The target is DUF4411 domain-containing protein, a bacterial protein.

Target sequence: MKYILDANVLIEAKNRYYGFDICPGFWNWLDQQFAAGTIVSTVAIRDELLEHGDDLTEWAKSRSDFFPVLDADSLPHLQTLAVWVRAQQYRAAAVTEFLSSADYQLIATAMGNGYTMVTHEVPSDSVKRVKIPEPCIAHGVPVISPFVMLRRLGARFDLRTP
Starting nanobody: QVQLQESGGGLVQAGGSLRLSCTASGRTSSINDIGWFRQAPGKDREFVAAITWGGGNTDNAGSVKGRFTISRDNAKNTVYLQMNSLKPEDTAVYYCAAIVIASKTNFGEYDYWGQGTQVTVSS

Backbone model:
């Protein structure tokens, strides 16, 4: 099983849960998962991280291989998602924002490759923003939290022994 | 809102097989995912397998890959864990758990748990 991460999973990991200074083990573990192909993301997500200008930007700069370009298997799903989102009750501004977003490409990648989506986002009744869970649920893309991903992959971060 | 009941646990000899069932009731249309977890005495609870409620996509922990198969019968609101080639280290209490689609802050988490069923594998 392969897992695909949105930008906010990485941003919250750095800012909130596993700061580079507090939990370097998480980032070393994450490197291993990306190198093995168990965890992936996309070039559009990397581009978003590069715009932040912080320590996570520096992390992402040296790891372009973790963020592949949109592949051929994903391309038909861009049209599928565009048709779907226009048929929902979202406001026109929300549709425009989604179709220009990294999330749009991310979900298409999950659809084309059979990946499990990993996100902190929760479903919403709002018509003002297209969130990740709704397109995923509508298109059979499994959705889990990053905490469930950690448990499924058996992640453990202990104190370093001398 | 969702209730889960495990069944099918018991005592089995090493190399044997057992099938666990997880039957869901209540607001089962809200279920996104059913997972199996296990906890052996003195150990942390660990993931075993998961299946999406609608799509049938499965995920297995490496320790059980090739030996355990997760499946569903949505007409019966039941998920099965077929356990083959059982080893003494598979001895544990097995729990099923659900991720639901409810618009709450815990989406993507296993918020609903069964009571567990004991599996004992003798050498």
């Amino acid at each position: 099983m392969k897992y695909i991460l949105d930008a906010n999973v990485l941003i919250e990991a750095k800012n909130r849960y596993y700061g580079f200074d507090i939990c370097p083990g998480f980032w070393n573990w994450l490197d291993q998962q990306f190198a093995a192909g168990t965890i992936v993301s996309t070039v559009a997500i990397r581009d978003e991280l590069l715009e932040h200008g912080d320590d996570l930007t520096e992390w992402a700069k040296s790891r372009s291989d973790f963020f592949p370009v949109l592949d051929a298997d994903s391309l038909p799903h861009l049209q599928t998602l565009a048709v779907w989102v226009r048929a929902q009750q979202y406001r026109a501004a929300a549709v425009t924002e989604f179709l220009s977003s990294a999330d749009y490409q991310l979900i298409a990648t999950a659809m084309g490759n059979g990946y499990t989506m990993v996100t902190h986002e929760v479903p919403s009744d709002s018509v003002k923003r297209v969130k990740i869970p709704e397109p995923c649920i509508a298109h059979g893309v499994p959705v889990i939290s990053p905490f469930v991903m950690l448990r499924r992959l058996g992640a453990r971060f202990d104190l370093r022994t001398p | 809102q969702v209730q889960l009941q495990e069944s099918g646990g018991g005592l089995v000899q090493a190399g044997g097989s057992l099938r666990l069932s997880c039957t869901a009731s209540g607001r089962t249309s809200s279920i996104n995912d059913i997972g199996w977890f296990r906890q052996a005495p003195g150990k942390d609870r660990e993931f075993v397998a998961a299946i999406t409620w609608g799509g049938g996509n499965t995920d297995n922990a490496g320790s059980v890959k090739g030996r355990f198969t997760i499946s569903r019968d949505n007409a019966k609101n039941t998920v099965y864990l077929q356990m083959n080639s059982l080893k003494p280290e598979d001895t544990a209490v097995y729990y099923c758990a659900a991720i639901v689609i409810a618009s709450k802050t815990n989406f993507g988490e296993y918020d609903y748990w069964g009571q567990g069923t004991q599996v004992t594998v003798s050498s």

Every structure and every ranking below is computed by a prediction model, and none has been measured at the bench. Residues are numbered sequentially along each chain.

The first step is S103R, in the nanobody's CDR3, and it ranks level with the starting design, which stays the incumbent. Ser103 makes only marginal contact with the target's Pro123. Arg103 lies against Pro123 and Asp125 and forms a salt bridge with Asp125, as opposite charges should. The binder's Phe107, however, loses its contact with the target's Ile137, which may offset the gain.

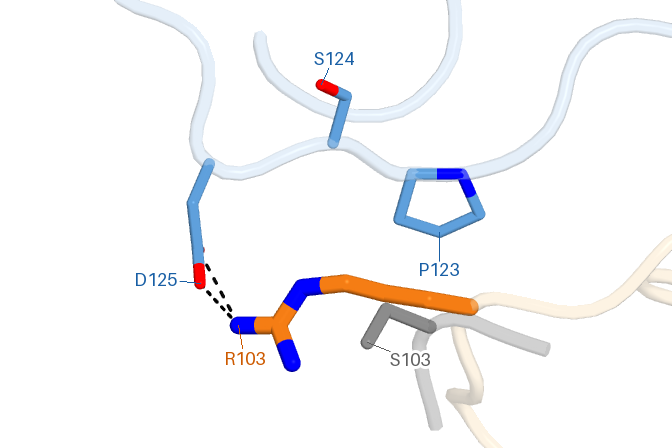
Close-up of S103R beside target residues Pro123, Ser124 and Asp125, with the old side chain gray, the new one orange and the target's residues blue. These views use one predicted model apiece and draw its polar contacts as dashes; a bond that most other predictions lack is treated as absent in the text.

Next comes D59S, in CDR2. By the score it is neither superior nor inferior, so Asp59 stays. That aspartate rests on the target's Met1, hydrogen-bonds to Tyr3 and forms a salt bridge with Arg152. Serine, shorter and uncharged, is left with only faint contact with all three. The contacts alone don't explain why so visible a loss costs nothing in the ranking.

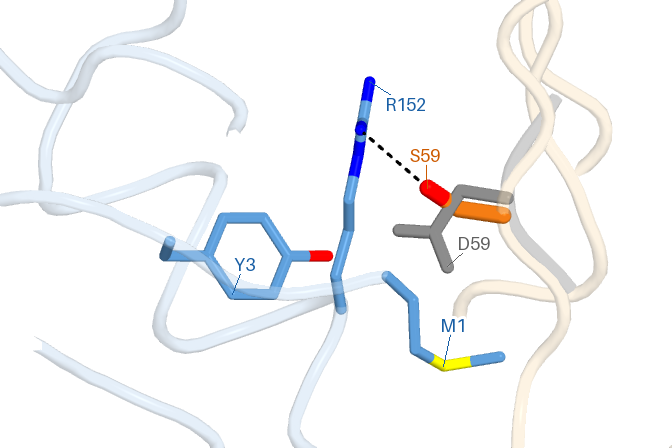
Close-up of D59S with target residues Met1, Tyr3 and Arg152.

N57H, also in CDR2, leaves the ranking where it was, and the incumbent is unchanged. Asn57 touches the target's Pro142 and its side chain hydrogen-bonds to the backbone of Gly140. His57 gives up that hydrogen bond but keeps Pro142 and adds Met1. The likely reading is an even trade: one polar contact lost, some surface contact gained by a larger side chain.

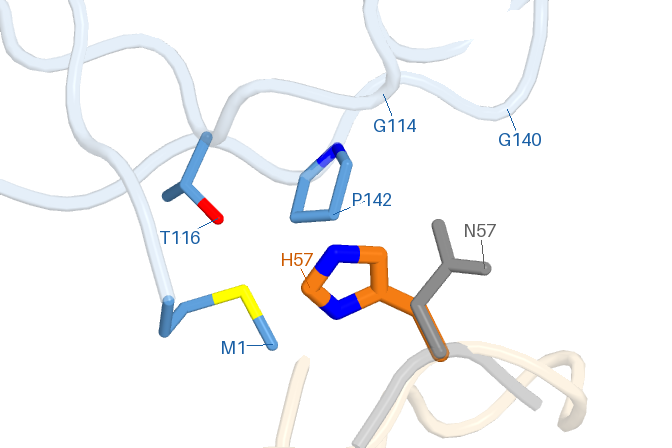
Close-up of N57H with target residues Met1, Gly114, Thr116, Gly140 and Pro142.

A102W puts the largest natural side chain into CDR3, and the result is a tie; Ala102 is retained. Alanine has only a glancing contact with the target's Pro123, and tryptophan finds no lasting contact at all. Size and aromaticity presumably help only where there is a surface to cover, and here the model finds none.

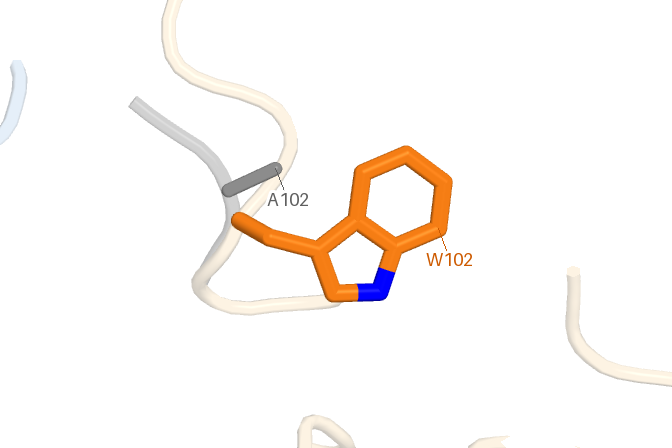
Close-up of A102W, where no target residue is close enough to be drawn.

The following step is D111G, near the end of CDR3. It ranks higher than the incumbent and replaces it, so Gly111 is carried forward. Neither residue has a steady contact with the target, so the effect must be indirect. Elsewhere, the binder's Ile99 now reaches the target's Val148, while Asn57 loses Pro142 and Asp59 loses its salt bridge with Arg152. Those changes don't clearly account for the improvement; perhaps removing a charged side chain lets the loop settle differently.

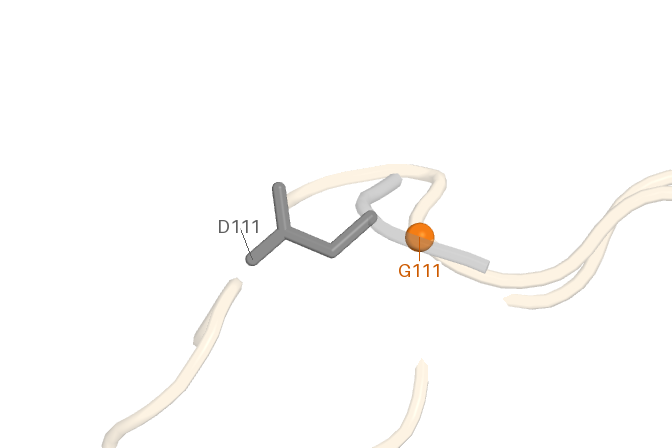
Close-up of D111G, where no target residue is close enough to be drawn.

K104R, in CDR3, exchanges one positive charge for another and comes out even, so Lys104 remains. In the incumbent, Lys104 lies along the target's Pro123 and forms a salt bridge with Asp125. Arg104 instead hydrogen-bonds to the backbone of Pro123. One polar interaction seems to stand in for the other.

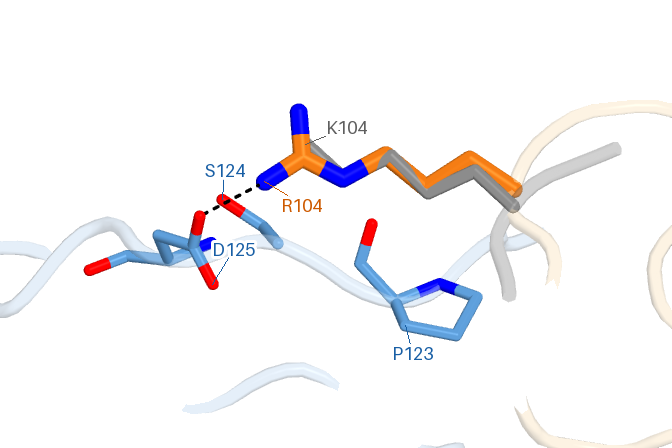
Close-up of K104R with target residues Pro123, Ser124 and Asp125.

With E109M, still in CDR3, the design is far inferior by the score, and Glu109 is kept. Glutamate hydrogen-bonds to the target's Ser145. Methionine has no polar group to replace that bond, and it makes only slight contact with Ser145 and Val148. The loss of polarity is the probable reason for the drop.

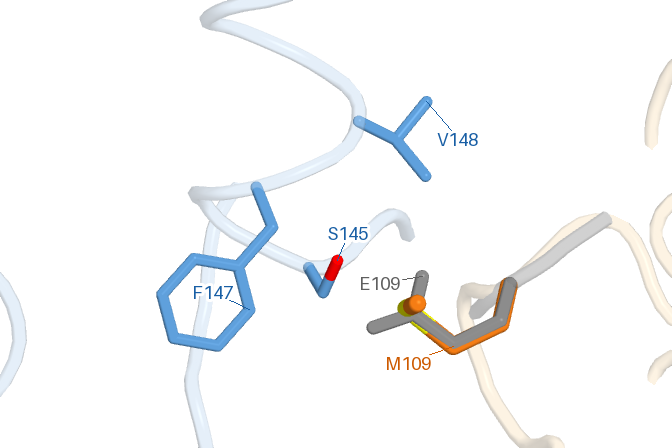
Close-up of E109M with target residues Ser145, Phe147 and Val148.

F107I swaps one greasy CDR3 side chain for another, and it ranks far lower; the incumbent holds. Phe107 sits among five target residues: Val122, Pro123, Pro133, Ile137 and Val143. For Ile107 the model offers no placement it trusts, so there are no new contacts to compare. Isoleucine is nonpolar too, which suggests that the size or flatness of the aromatic ring matters here, not greasiness alone.

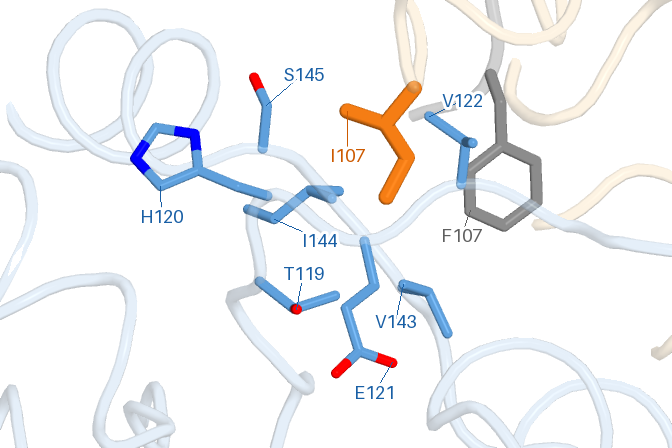
Close-up of F107I with target residues Thr119, His120, Glu121, Val122, Val143, Ile144 and Ser145.

One residue along, G108N is also far inferior by the score, and Gly108 stays. Glycine pairs with the target's Ser145 backbone to backbone. The model gives no dependable pose for Asn108, so the fate of that pairing can't be read directly. A fair inference is that there is little room for any side chain where the two chains run this close.

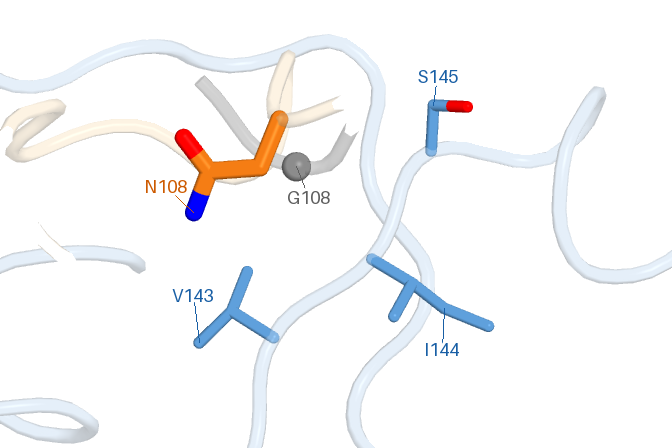
Close-up of G108N, with the variant laid onto the earlier design's pose, and target residues Val143, Ile144 and Ser145.

I101L, a rearrangement of the same number of carbons in CDR3, ranks higher than the incumbent. Leu101 is carried forward alongside Gly111. Both side chains rest on the target's Ile137, a nonpolar match in either case. The listed change is elsewhere: the binder's Asn57 now hydrogen-bonds to the backbone of Gly114. Leucine's different shape may simply fit better, though the contacts don't prove it.

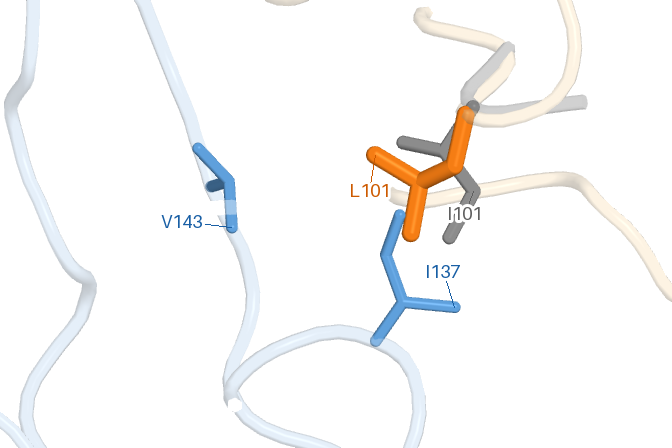
Close-up of I101L with target residues Ile137 and Val143.

E109P returns to position 109 and falls far below the incumbent, which keeps its glutamate. Glu109 both touches the target's Ser145 and hydrogen-bonds to it. No trustworthy pose emerges for Pro109. Like methionine before it, proline lacks a polar side chain, which fits the idea that this position needs one.

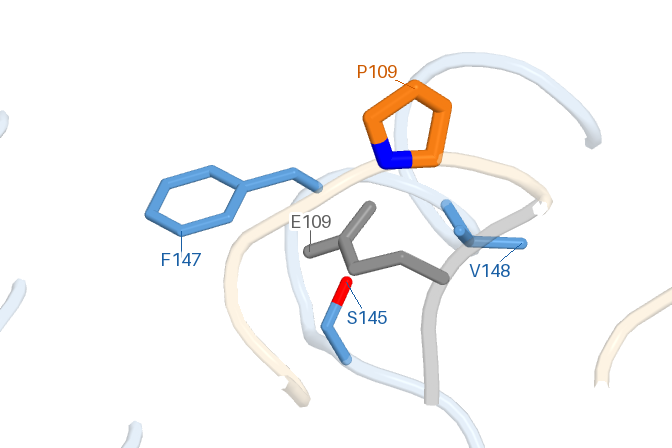
Close-up of E109P, with the variant laid onto the earlier design's pose, and target residues Ser145, Phe147 and Val148.

D59E goes back to CDR2 and lengthens the acid by one carbon. It is superior by the score, and Glu59 joins Gly111 and Leu101 in the new incumbent. Asp59 here touches the target's Met1 and hydrogen-bonds to Tyr3. Glu59 keeps the Tyr3 bond and trades Met1 for contact with Arg152, while the binder's Thr52 also lets go of Met1. The extra reach toward a positively charged residue plausibly helps.

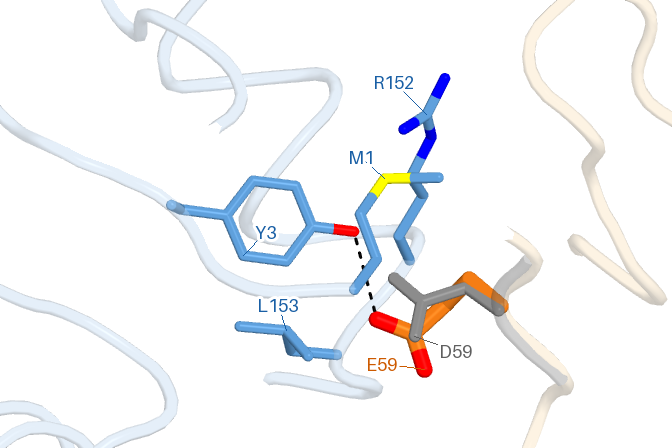
Close-up of D59E with target residues Met1, Tyr3, Arg152 and Leu153.

F107Y keeps the aromatic ring and adds a hydroxyl, yet it ranks far lower, and Phe107 stays. Tyr107 still touches the target's Val122, Pro123, Pro133 and Val143 but loses Ile137. Nearby, the binder's Lys104 loses Pro123, while Gly108 gains a backbone hydrogen bond to Ser145. A polar group is probably unwelcome in such nonpolar surroundings.

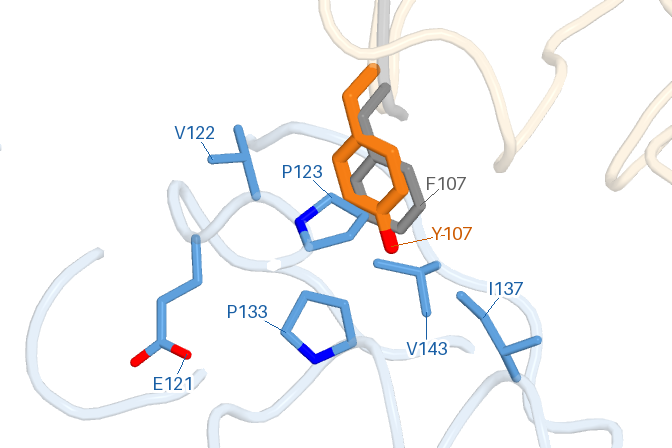
Close-up of F107Y with target residues Glu121, Val122, Pro123, Pro133, Ile137 and Val143.

T52Y, in CDR2, proves far inferior by the score, so the incumbent retains Thr52. On its own account Tyr52 looks richer: it keeps the target's Pro142, adds contact with Arg152 and hydrogen-bonds to both Thr116 and Arg152. But the binder's Asn32 loses Pro142 and the backbone of Val143, and Thr58 loses its backbone pairing with Met1. The bulkier side chain may be pushing its neighbors out of place.

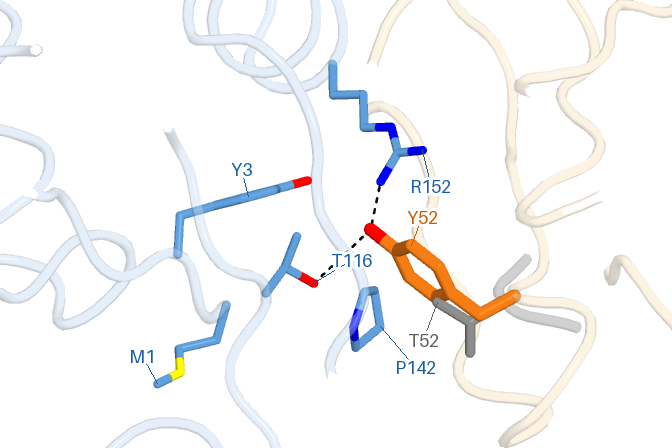
Close-up of T52Y with target residues Met1, Tyr3, Thr116, Pro142 and Arg152.

T58I, in the same loop, makes no difference to the ranking, and Thr58 remains. Both residues pair with the target's Met1 backbone to backbone. Since the side chain takes no part in that pairing, a change from polar to nonpolar would be expected to matter little.

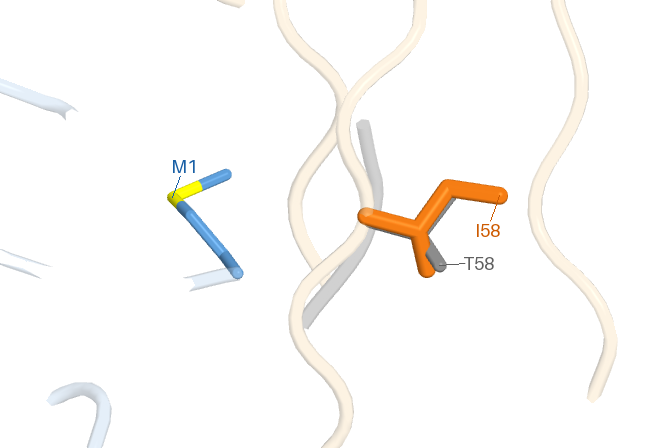
Close-up of T58I with target residue Met1.

D33S moves to CDR1 and ranks far lower than the incumbent, so Asp33 is kept. Aspartate forms a salt bridge with the target's Arg152; serine, without a charge, manages a hydrogen bond. The binder's Asn32 also loses Pro142, and Thr58 loses its pairing with Met1, although Gly108 gains a backbone hydrogen bond to Ser145. Losing the charge is a likely part of the cost.

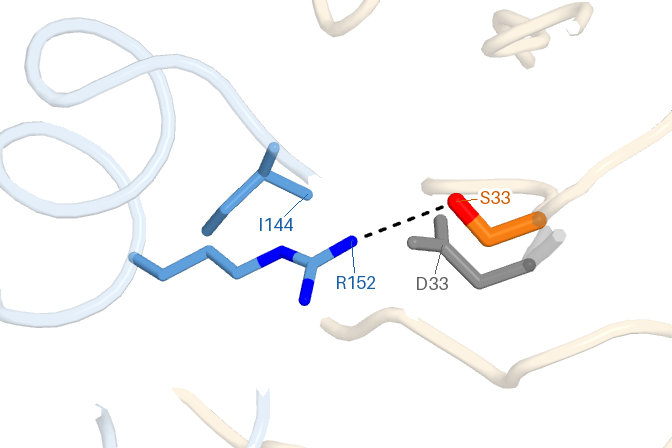
Close-up of D33S with target residues Ile144 and Arg152.

D33E restores the charge with a longer side chain, and it too is far inferior by the score; Asp33 stays. The salt bridge with Arg152 survives. Still, Asn32 loses both Pro142 and the backbone of Val143, and Thr58 again loses Met1, while Glu109 gains contact with Ser145. Charge alone is evidently not enough, and the added length may disturb the neighbors.

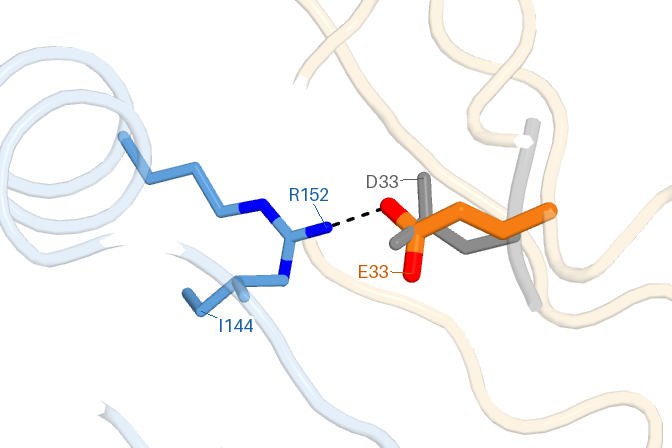
Close-up of D33E with target residues Ile144 and Arg152.

The overall best is therefore the incumbent carrying D111G, I101L and D59E, which ranks far higher than the starting design.

Final nanobody: QVQLQESGGGLVQAGGSLRLSCTASGRTSSINDIGWFRQAPGKDREFVAAITWGGGNTENAGSVKGRFTISRDNAKNTVYLQMNSLKPEDTAVYYCAAIVLASKTNFGEYGYWGQGTQVTVSS

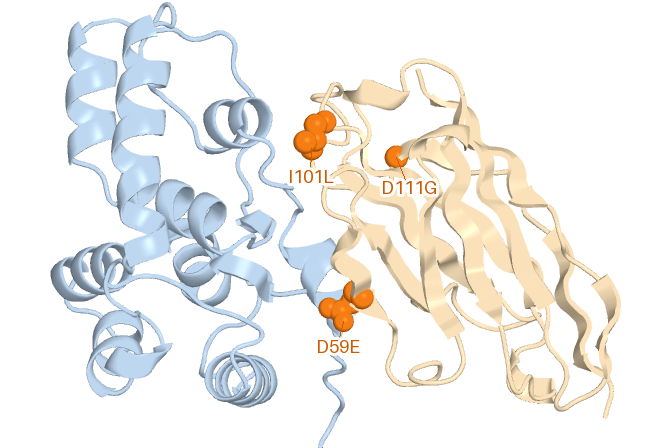
The whole final complex, with the target pale blue, the binder pale orange and the side chains that differ from the start as orange spheres.

What does this target want from a binder? The predictions favor a CDR3 centered on Phe107, an aromatic, wholly nonpolar side chain set among Val122, Pro123, Pro133, Ile137 and Val143; both isoleucine and tyrosine fare far worse there. Next to it, they favor glycine at 108, paired with Ser145, and a polar glutamate at 109 for the same target residue. Leucine is preferred to isoleucine at 101, against Ile137.

Arg152 is the other anchor, and it calls for acids of particular lengths: aspartate at 33, where neither serine nor glutamate will do, and glutamate at 59. The case at 59 is softer, since serine there cost nothing in the starting design. Thr52 is best left small, because tyrosine's extra contacts came with losses around it.

Glycine at 111 is favored for reasons the contacts don't reveal. Positions 57, 58, 102, 103 and 104 look tolerant, though each was tried with only one replacement. The things to avoid are polar groups at 107, a side chain at 108, loss of polarity at 109, and bulk at 52. A new contact is not an improvement in itself: S103R gained a salt bridge without rising, and T52Y gained hydrogen bonds and fell far.